The target was a maleylpyruvate isomerase family mycothiol-dependent enzyme from Micrococcales.

Target sequence: MGPADTRPGVDLELLDRSLAWTRGVLVGVRDAEAHRATPCRGWSLADLLVHMVDSLEVVTELSLGRMALVGPPPASRRPEVLAEHLRLLGCALLDGWLRADRPEVAEVGGALLDADVALEVGALEIAVHGWDVARARGLEAAFPPLLAAALLPVAVRRVPVVGRHPRFGPPLPPSGTDPAAFLVAHLGRSPGP

Starting minibinder: MTLEEKIEKVRKKVEKILKELLKKAKSPSQARRYEIAMDFIYTNLVAQVIQENENEDEDEDED

Modelled complex:
């Protein structure tokens, strides 16, 4: 059991670093990139960015103790607009999770969700989708190795080999020996093509 | 029932619920929210099943 286990202080650091990484890969995104393919099979970059807006809104709501099952439709599918929205949502999300009085349990559709699980899964999803954006945009930005190393235990615990959510393909052989290669391979993602 | 079988029951249950929710979705935005909700619910349920399975093994050994 490493320091990146479900301990709240470590999870908040992972969340902050995941947001910073994802903010970085969105710098300079242009509307013309909307149709680029992403590692998320069947999703264009616009589809991925819309999903990321929904995800950040959800993770913020979980910090308040309840996720809404109905949310506003996106105001735009333009990558430039979505990226600015994601920047603002990232700030609000981090503020919500930093509050000392935040609930330890959140309600999702009548079911109860451990806030530590929500925080861990949220940080993982944000960081991995940052990697998906970088791939879609053809950026040379590498997944930060220390962040990837810290997220790997989270991915193993929350996306187990047996019982993983179907949105993840089976684990793949890693394409290299660096922490990012292990992380994306565990999640069923290939760095190329 | 094995751990793997318990997890498979959770997966099938969650998939069935999501399928029914998606039939009721009135917009793409609502469908995406249902999918995200069920992702979190699934992850949490699997974590609980794994934890309960480990606790059962430990309690059994202590008796």
């Amino acid at each position: 059991m490493g320091p990146a286990d479900t301990r709240p202080g470590v999870d908040l650091e992972l969340l902050d670093r995941s947001l910073a990484w994802t903010r970085g890969v969105l710098v300079g995104v242009r509307d013309a990139e909307a149709h680029r393919a992403t590692p998320c099979r069947g999703w264009s970059l616009a589809d991925l960015l819309v999903h990321m807006v929904d995800s950040l809104e959800v993770v913020t709501e979980l910090s308040l103790g309840r996720m809404a099952l109905v949310g506003p439709p996106p105001a735009s599918r333009r990558p430039e607009v979505l990226a600015e929205h994601l920047r603002l949502l990232g700030c609000a999300l981090l503020d919500g999770w930093l509050r000392a009085d935040r609930p330890e349990v959140a309600e999702v559709g009548g079911a109860l969700l451990d806030a530590d699980v929500a925080l861990e899964v949220g940080a993982l999803e944000i960081a991995v989708h940052g990697w998906d954006v970088a791939r879609a945009r053809g950026l040379e930005a590498a997944f930060p190795p220390l962040l990837a190393a810290a997220l790997l235990p989270v991915a193993v615990r929350r996306v187990p080999v047996v019982g993983r959510h179907p949105r993840f393909g089976p684990p793949l052989p890693p394409s290299g020996t660096d922490p990012a290669a292990f992380l994306v391979a565990h999640l069923g993602r290939s760095p190329g093509p | 029932m094995t751990l793997e079988e318990k997890i498979e029951k959770v997966r099938k249950k969650v998939e069935k619920i999501l399928k029914e929710l998606l039939k009721k979705a009135k917009s793409p935005s609502q469908a995406r929210r249902y999918e995200i909700a069920m992702d979190f619910i699934y992850t949490n349920l699997v974590a609980q099943v794994i934890q309960e399975n480990e606790n059962e093994d430990e309690d059994e050994d202590e008796d």

All structures and binding effects described here were computed predictions, and experiments might show something different.

The first candidate, I7N/I36F/Y42S, was a large predicted loss for binding. In the starting binder, Ile7 on the first helix touched target Gly163. On the second helix, Ile36 lay against target His51, Asp54, Val58 and Met67, while Tyr42 covered target Gly163 to His165 and hydrogen-bonded to the Gly163 backbone. The mutant could not be placed reliably on the target, and no single mutation could be blamed. The starting design remained the current lead.

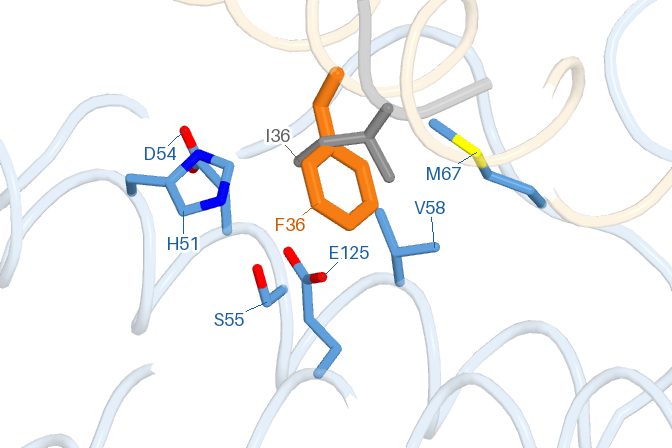
Binder mutation I36F near target His51, Asp54, Val58 and Met67, with the old side chain in gray, the new one in orange and target residues in blue. Throughout, dashed lines are the polar contacts of just the one model drawn; the text goes by what most predictions agree on, which may be fewer bonds.

Had the binder taken on S29R/I41R/T43A, the expected result would have been no real change in binding. Binder Ser29 had hydrogen-bonded to the backbone of target Gly71 and Pro72, and arginine kept the Pro72 bond while adding salt bridges to target Asp54 and Glu57. However, binder position 41 lost target Val108, and position 43 lost target Arg158. Gains and losses may have cancelled, and the set was not adopted.

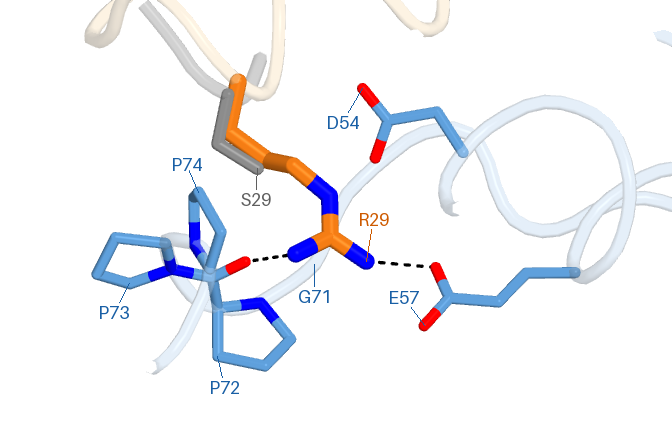
Binder mutation S29R beside target Asp54, Glu57 and the loop from Gly71 to Pro74.

With R32T/I36V/D39A, the modelled association with the target seemed to deteriorate sharply. The mutations removed the salt bridges from binder Arg32 to target Asp54 and from binder Asp39 to target Arg167, and shortened the isoleucine between them. Losing complementary charges was a plausible cause, but no dependable bound structure emerged to support it.

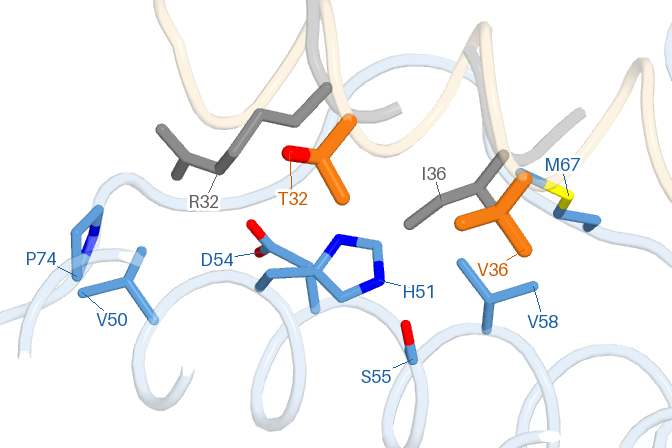
Binder mutations I36V and R32T with target Val50, His51, Asp54, Val58 and Met67.

The binder was next changed by R32Y alone, with no net effect on predicted binding. Tyrosine gave up the salt bridge to target Asp54, but lay against target His51, Asp54, Ser55 and Val58 and hydrogen-bonded to Ser55. The binder also shifted, and its Arg33 paired with target Asp54 in place of Glu57. These new contacts may have made up for the missing arginine. The current lead stayed as it was.

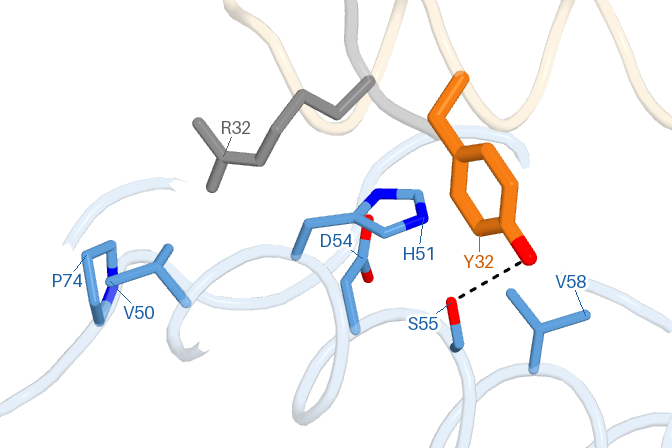
Binder mutation R32Y among target His51, Asp54, Ser55 and Val58.

I36Y was a loss for computed binding. The binder's new tyrosine retained the isoleucine's partners and added hydrogen bonds to target His51 and Ser55, so the local contacts did not explain the result. Elsewhere, binder Ser29 lost its bond to the backbone of target Pro72. Possibly the larger ring fitted less comfortably, or its hydroxyl gained less from bonding than it paid to shed water.

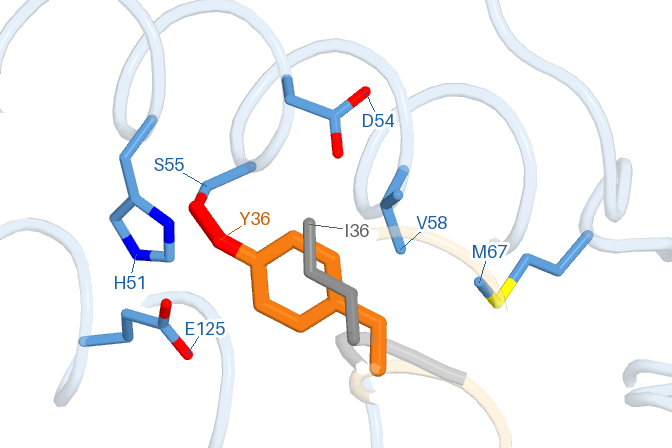
Binder mutation I36Y facing target His51, Asp54, Ser55, Val58 and Met67.

Adopting R32L would have brought a large loss of predicted binding. Binder Arg32 had rested on target Val50 and paired with target Asp54, whereas leucine only grazed target His51 and Asp54. Binder Ser29 also lost its bond to target Gly71. Unlike tyrosine, leucine offered neither a broad ring nor a polar group, which may be why it could not stand in for the salt bridge.

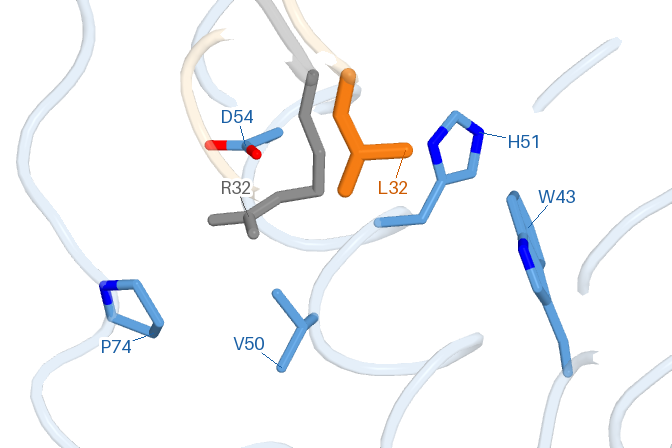
Binder mutation R32L near target Val50, His51 and Asp54.

With S29V/R33V/Y42T, the predicted association appeared to weaken. Binder Arg33 had formed salt bridges with target Glu57 and Glu61 and a hydrogen bond to the backbone of target Ala68, while valine simply sat against target Asp54, Val58 and Leu69. Binder Val29 and Thr42 also lacked their predecessors' bonds to the target backbone. The combined loss of polar contacts probably outweighed new bonds from binder Arg11 to target Gly163 and Arg164.

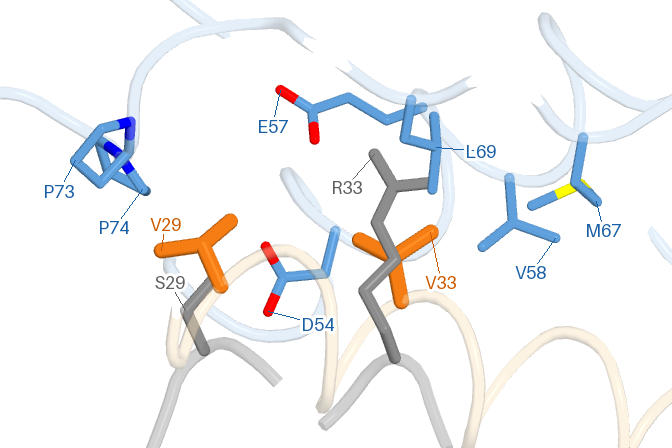
Binder mutations R33V and S29V with target Asp54, Glu57, Val58, Leu69 and Pro73.

Another candidate carried R32W/R33N/A47M, and what followed in the model was impaired binding. The binder sat differently on the target, with Trp32 against target Trp43, His51 and Arg167 instead of Asp54. Binder Asn33 hydrogen-bonded to target Ser55, and binder Met47, like the alanine before it, made little contact. Removing both arginines may have loosened the helix from the acidic patch, though the mutations' effects could not be separated.

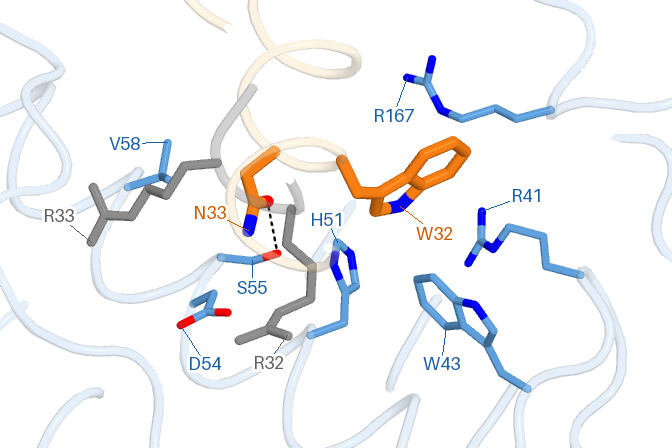
Binder mutations R33N and R32W with target Trp43, His51, Ser55, Val58 and Arg167.

R33Y was a predicted gain for binding and became the current lead. The arginine's salt bridges to target Glu57 and Glu61 disappeared, but the ring spread across target Asp54, Glu57, Val58, Leu69 and Gly71, and the tyrosine hydrogen-bonded to the backbone of target Pro72. Binder Ser29 lost its bonds to that loop, while binder Ile17, Ile36 and Phe40 picked up target Gly109, Ser55 and Val59, respectively. Despite the nearby acids, this site apparently suited a neutral side chain able both to pack and to hydrogen-bond.

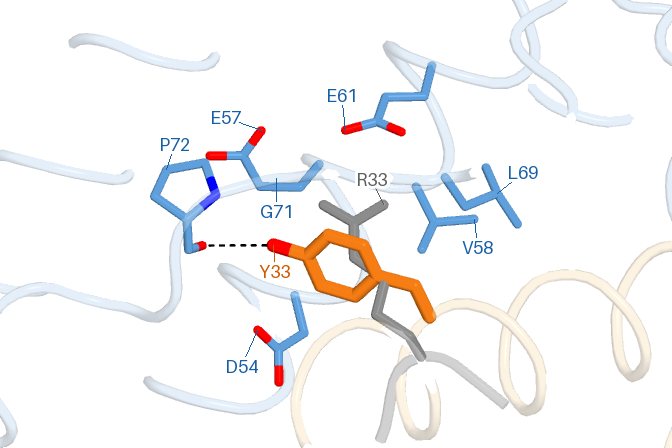
Binder mutation R33Y with target Asp54, Glu57, Val58, Glu61, Leu69 and Pro72.

Adding S29R to this lead would have left predicted binding about the same. Binder Ser29 now merely touched target Pro73, whereas arginine also formed a salt bridge with target Glu57 and a hydrogen bond to the backbone of target Gly71. The richer contacts brought no clear benefit, perhaps because ordering a long, well-solvated side chain has its own cost. The candidate was set aside.

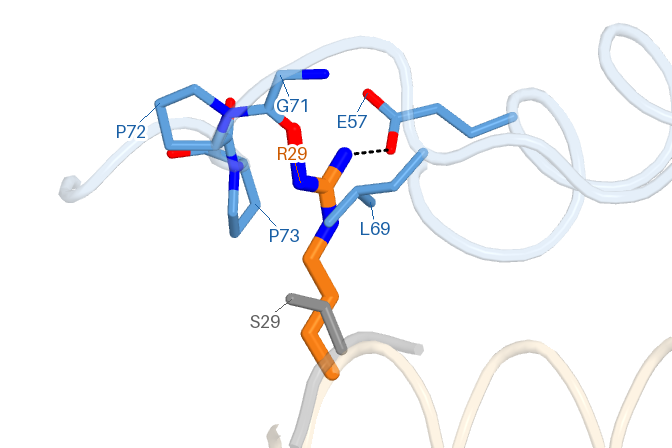
Binder mutation S29R beside target Glu57, Gly71, Pro72 and Pro73.

With R32M/A37I/I50L, the computed association seemed to deteriorate. Binder Ile37 reached target Val58 and Met67 as well as Val108, which the alanine had touched, and binder Leu50 preserved the contact with target Pro160. Binder Met32, however, lost the salt bridge and only brushed target Asp54, while binder Tyr33 came away from target Leu69. The resemblance to R32L made position 32 a suspect, although crowding at position 37 was also possible.

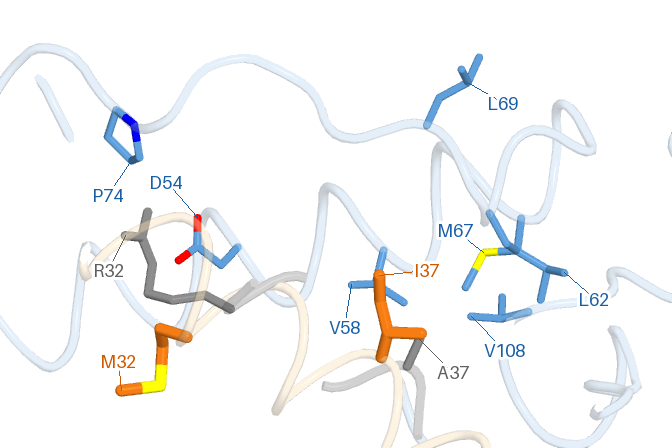
Binder mutations A37I and R32M with target Asp54, Val58, Met67, Leu69 and Val108.

The current lead was then changed by Y42F, and no net effect on modelled binding followed. Without its hydroxyl, the binder residue lost the hydrogen bond to the backbone of target Gly163, but the ring still lay on target Gly163 and His165. That bond therefore looked dispensable as long as the ring remained. Tyrosine was retained.

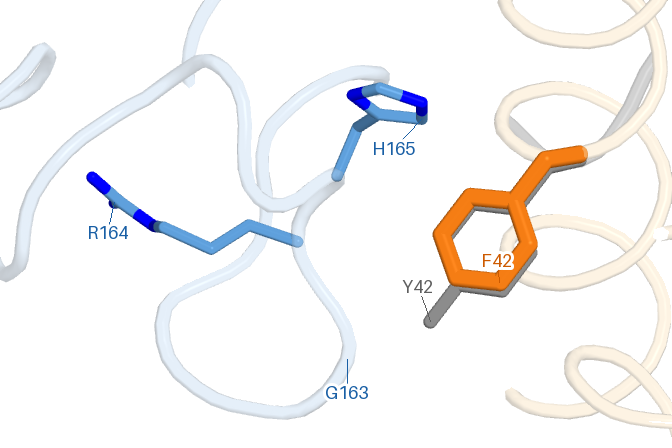
Binder mutation Y42F next to target Gly163, Arg164 and His165.

M38V was a loss for predicted binding. Binder Met38 had reached target Val108, whereas valine made no consistent contact with the target, and binder Ser29 slipped off target Pro73. Methionine's length probably mattered for reaching this hydrophobic spot. Valine, which branches close to the backbone, is also generally less comfortable in a helix.

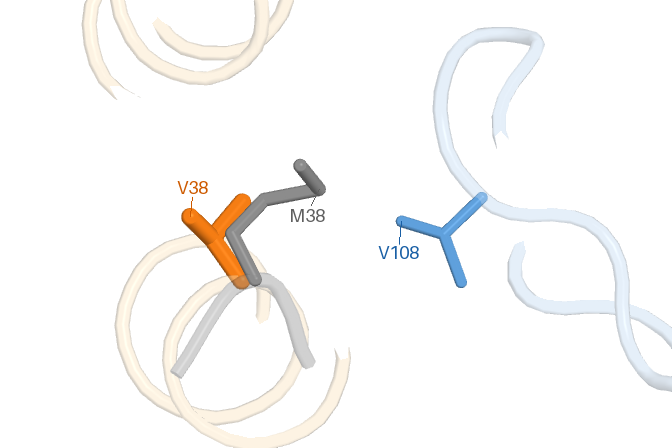
Binder mutation M38V with target Val108.

When the binder took on S29R/Q30N/N44Q, the result was a predicted improvement in binding, and this candidate became the current lead. Binder Gln44 kept the asparagine's contacts with target Leu113 and Val117 and added hydrogen bonds to the backbone of target Leu112 and Asp114. Its extra methylene may have brought the amide within better reach of that strand. Binder Arg29 paired with target Glu57, and binder Asn30 traded a bond to the backbone of target Ala68 for contact with target Leu69. Because S29R alone had been neutral, the gain likely involved one or both of the other mutations, but neither was isolated.

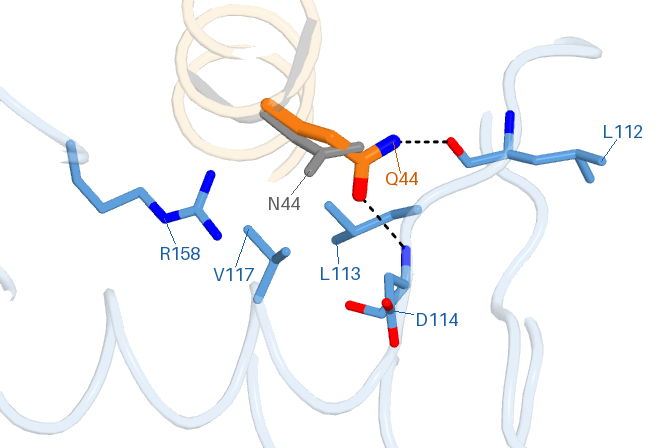
Binder mutation N44Q along target Leu112, Leu113, Asp114 and Val117.

With Y33Q, the modelled association seemed to improve further, and the mutation was kept. Binder Gln33 preserved the tyrosine's hydrogen bond to target Glu57 and its packing against target Asp54, Val58 and Leu69, and added a bond to the Asp54 backbone. Binder Arg29 gained a salt bridge to target Asp54, while binder Tyr34 met target Met67. The slimmer side chain may have done the ring's job while leaving the neighbouring arginine more room.

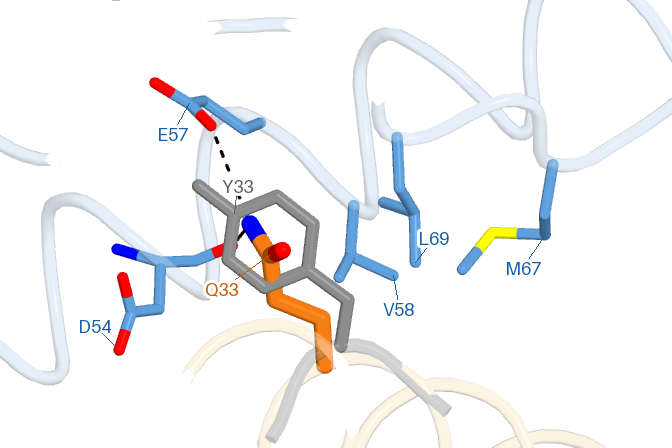
Binder mutation Y33Q with target Asp54, Glu57, Val58, Met67 and Leu69.

That candidate was the best overall. It differed from the start by S29R/Q30N/R33Q/N44Q and was predicted to bind far better, through a confidently modelled interface.

Final design: MTLEEKIEKVRKKVEKILKELLKKAKSPRNARQYEIAMDFIYTQLVAQVIQENENEDEDEDED

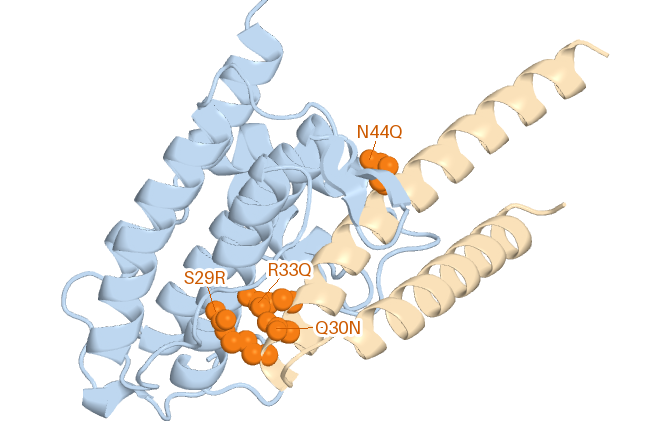
The whole final complex, with the target in pale blue, the binder in pale orange and the side chains that differ from the start as orange spheres.

Taken together, the predictions favored an interface carried by the binder's second helix. Opposite target Asp54 and Glu57, they favored arginine at binder position 32, with tyrosine tolerated, and a neutral hydrogen-bonding residue at 33, where tyrosine improved on arginine and glutamine later improved on tyrosine. Binder Arg29 belonged to the best combination but gave no benefit alone. Further along, the binder fared best with isoleucine at 36, a long hydrophobic side chain at 38 and, as part of a joint change, glutamine at 44 to meet the target's strand backbone. Either tyrosine or phenylalanine served at 42.

Binder Phe40 sat among target Val59, Leu62, Leu113 and Val121, and binder Asp39 engaged target His165 and Arg167. These contacts suggested a need for a large hydrophobic residue and an acid, respectively, although Phe40 was never mutated and Asp39 never on its own.

The predictions argued most directly against leucine at binder position 32, tyrosine at 36 and valine at 38. They also disfavored combinations that removed Arg32, replaced Ile36 or put a small residue at 42, and they did not reliably reward added hydrogen bonds or salt bridges.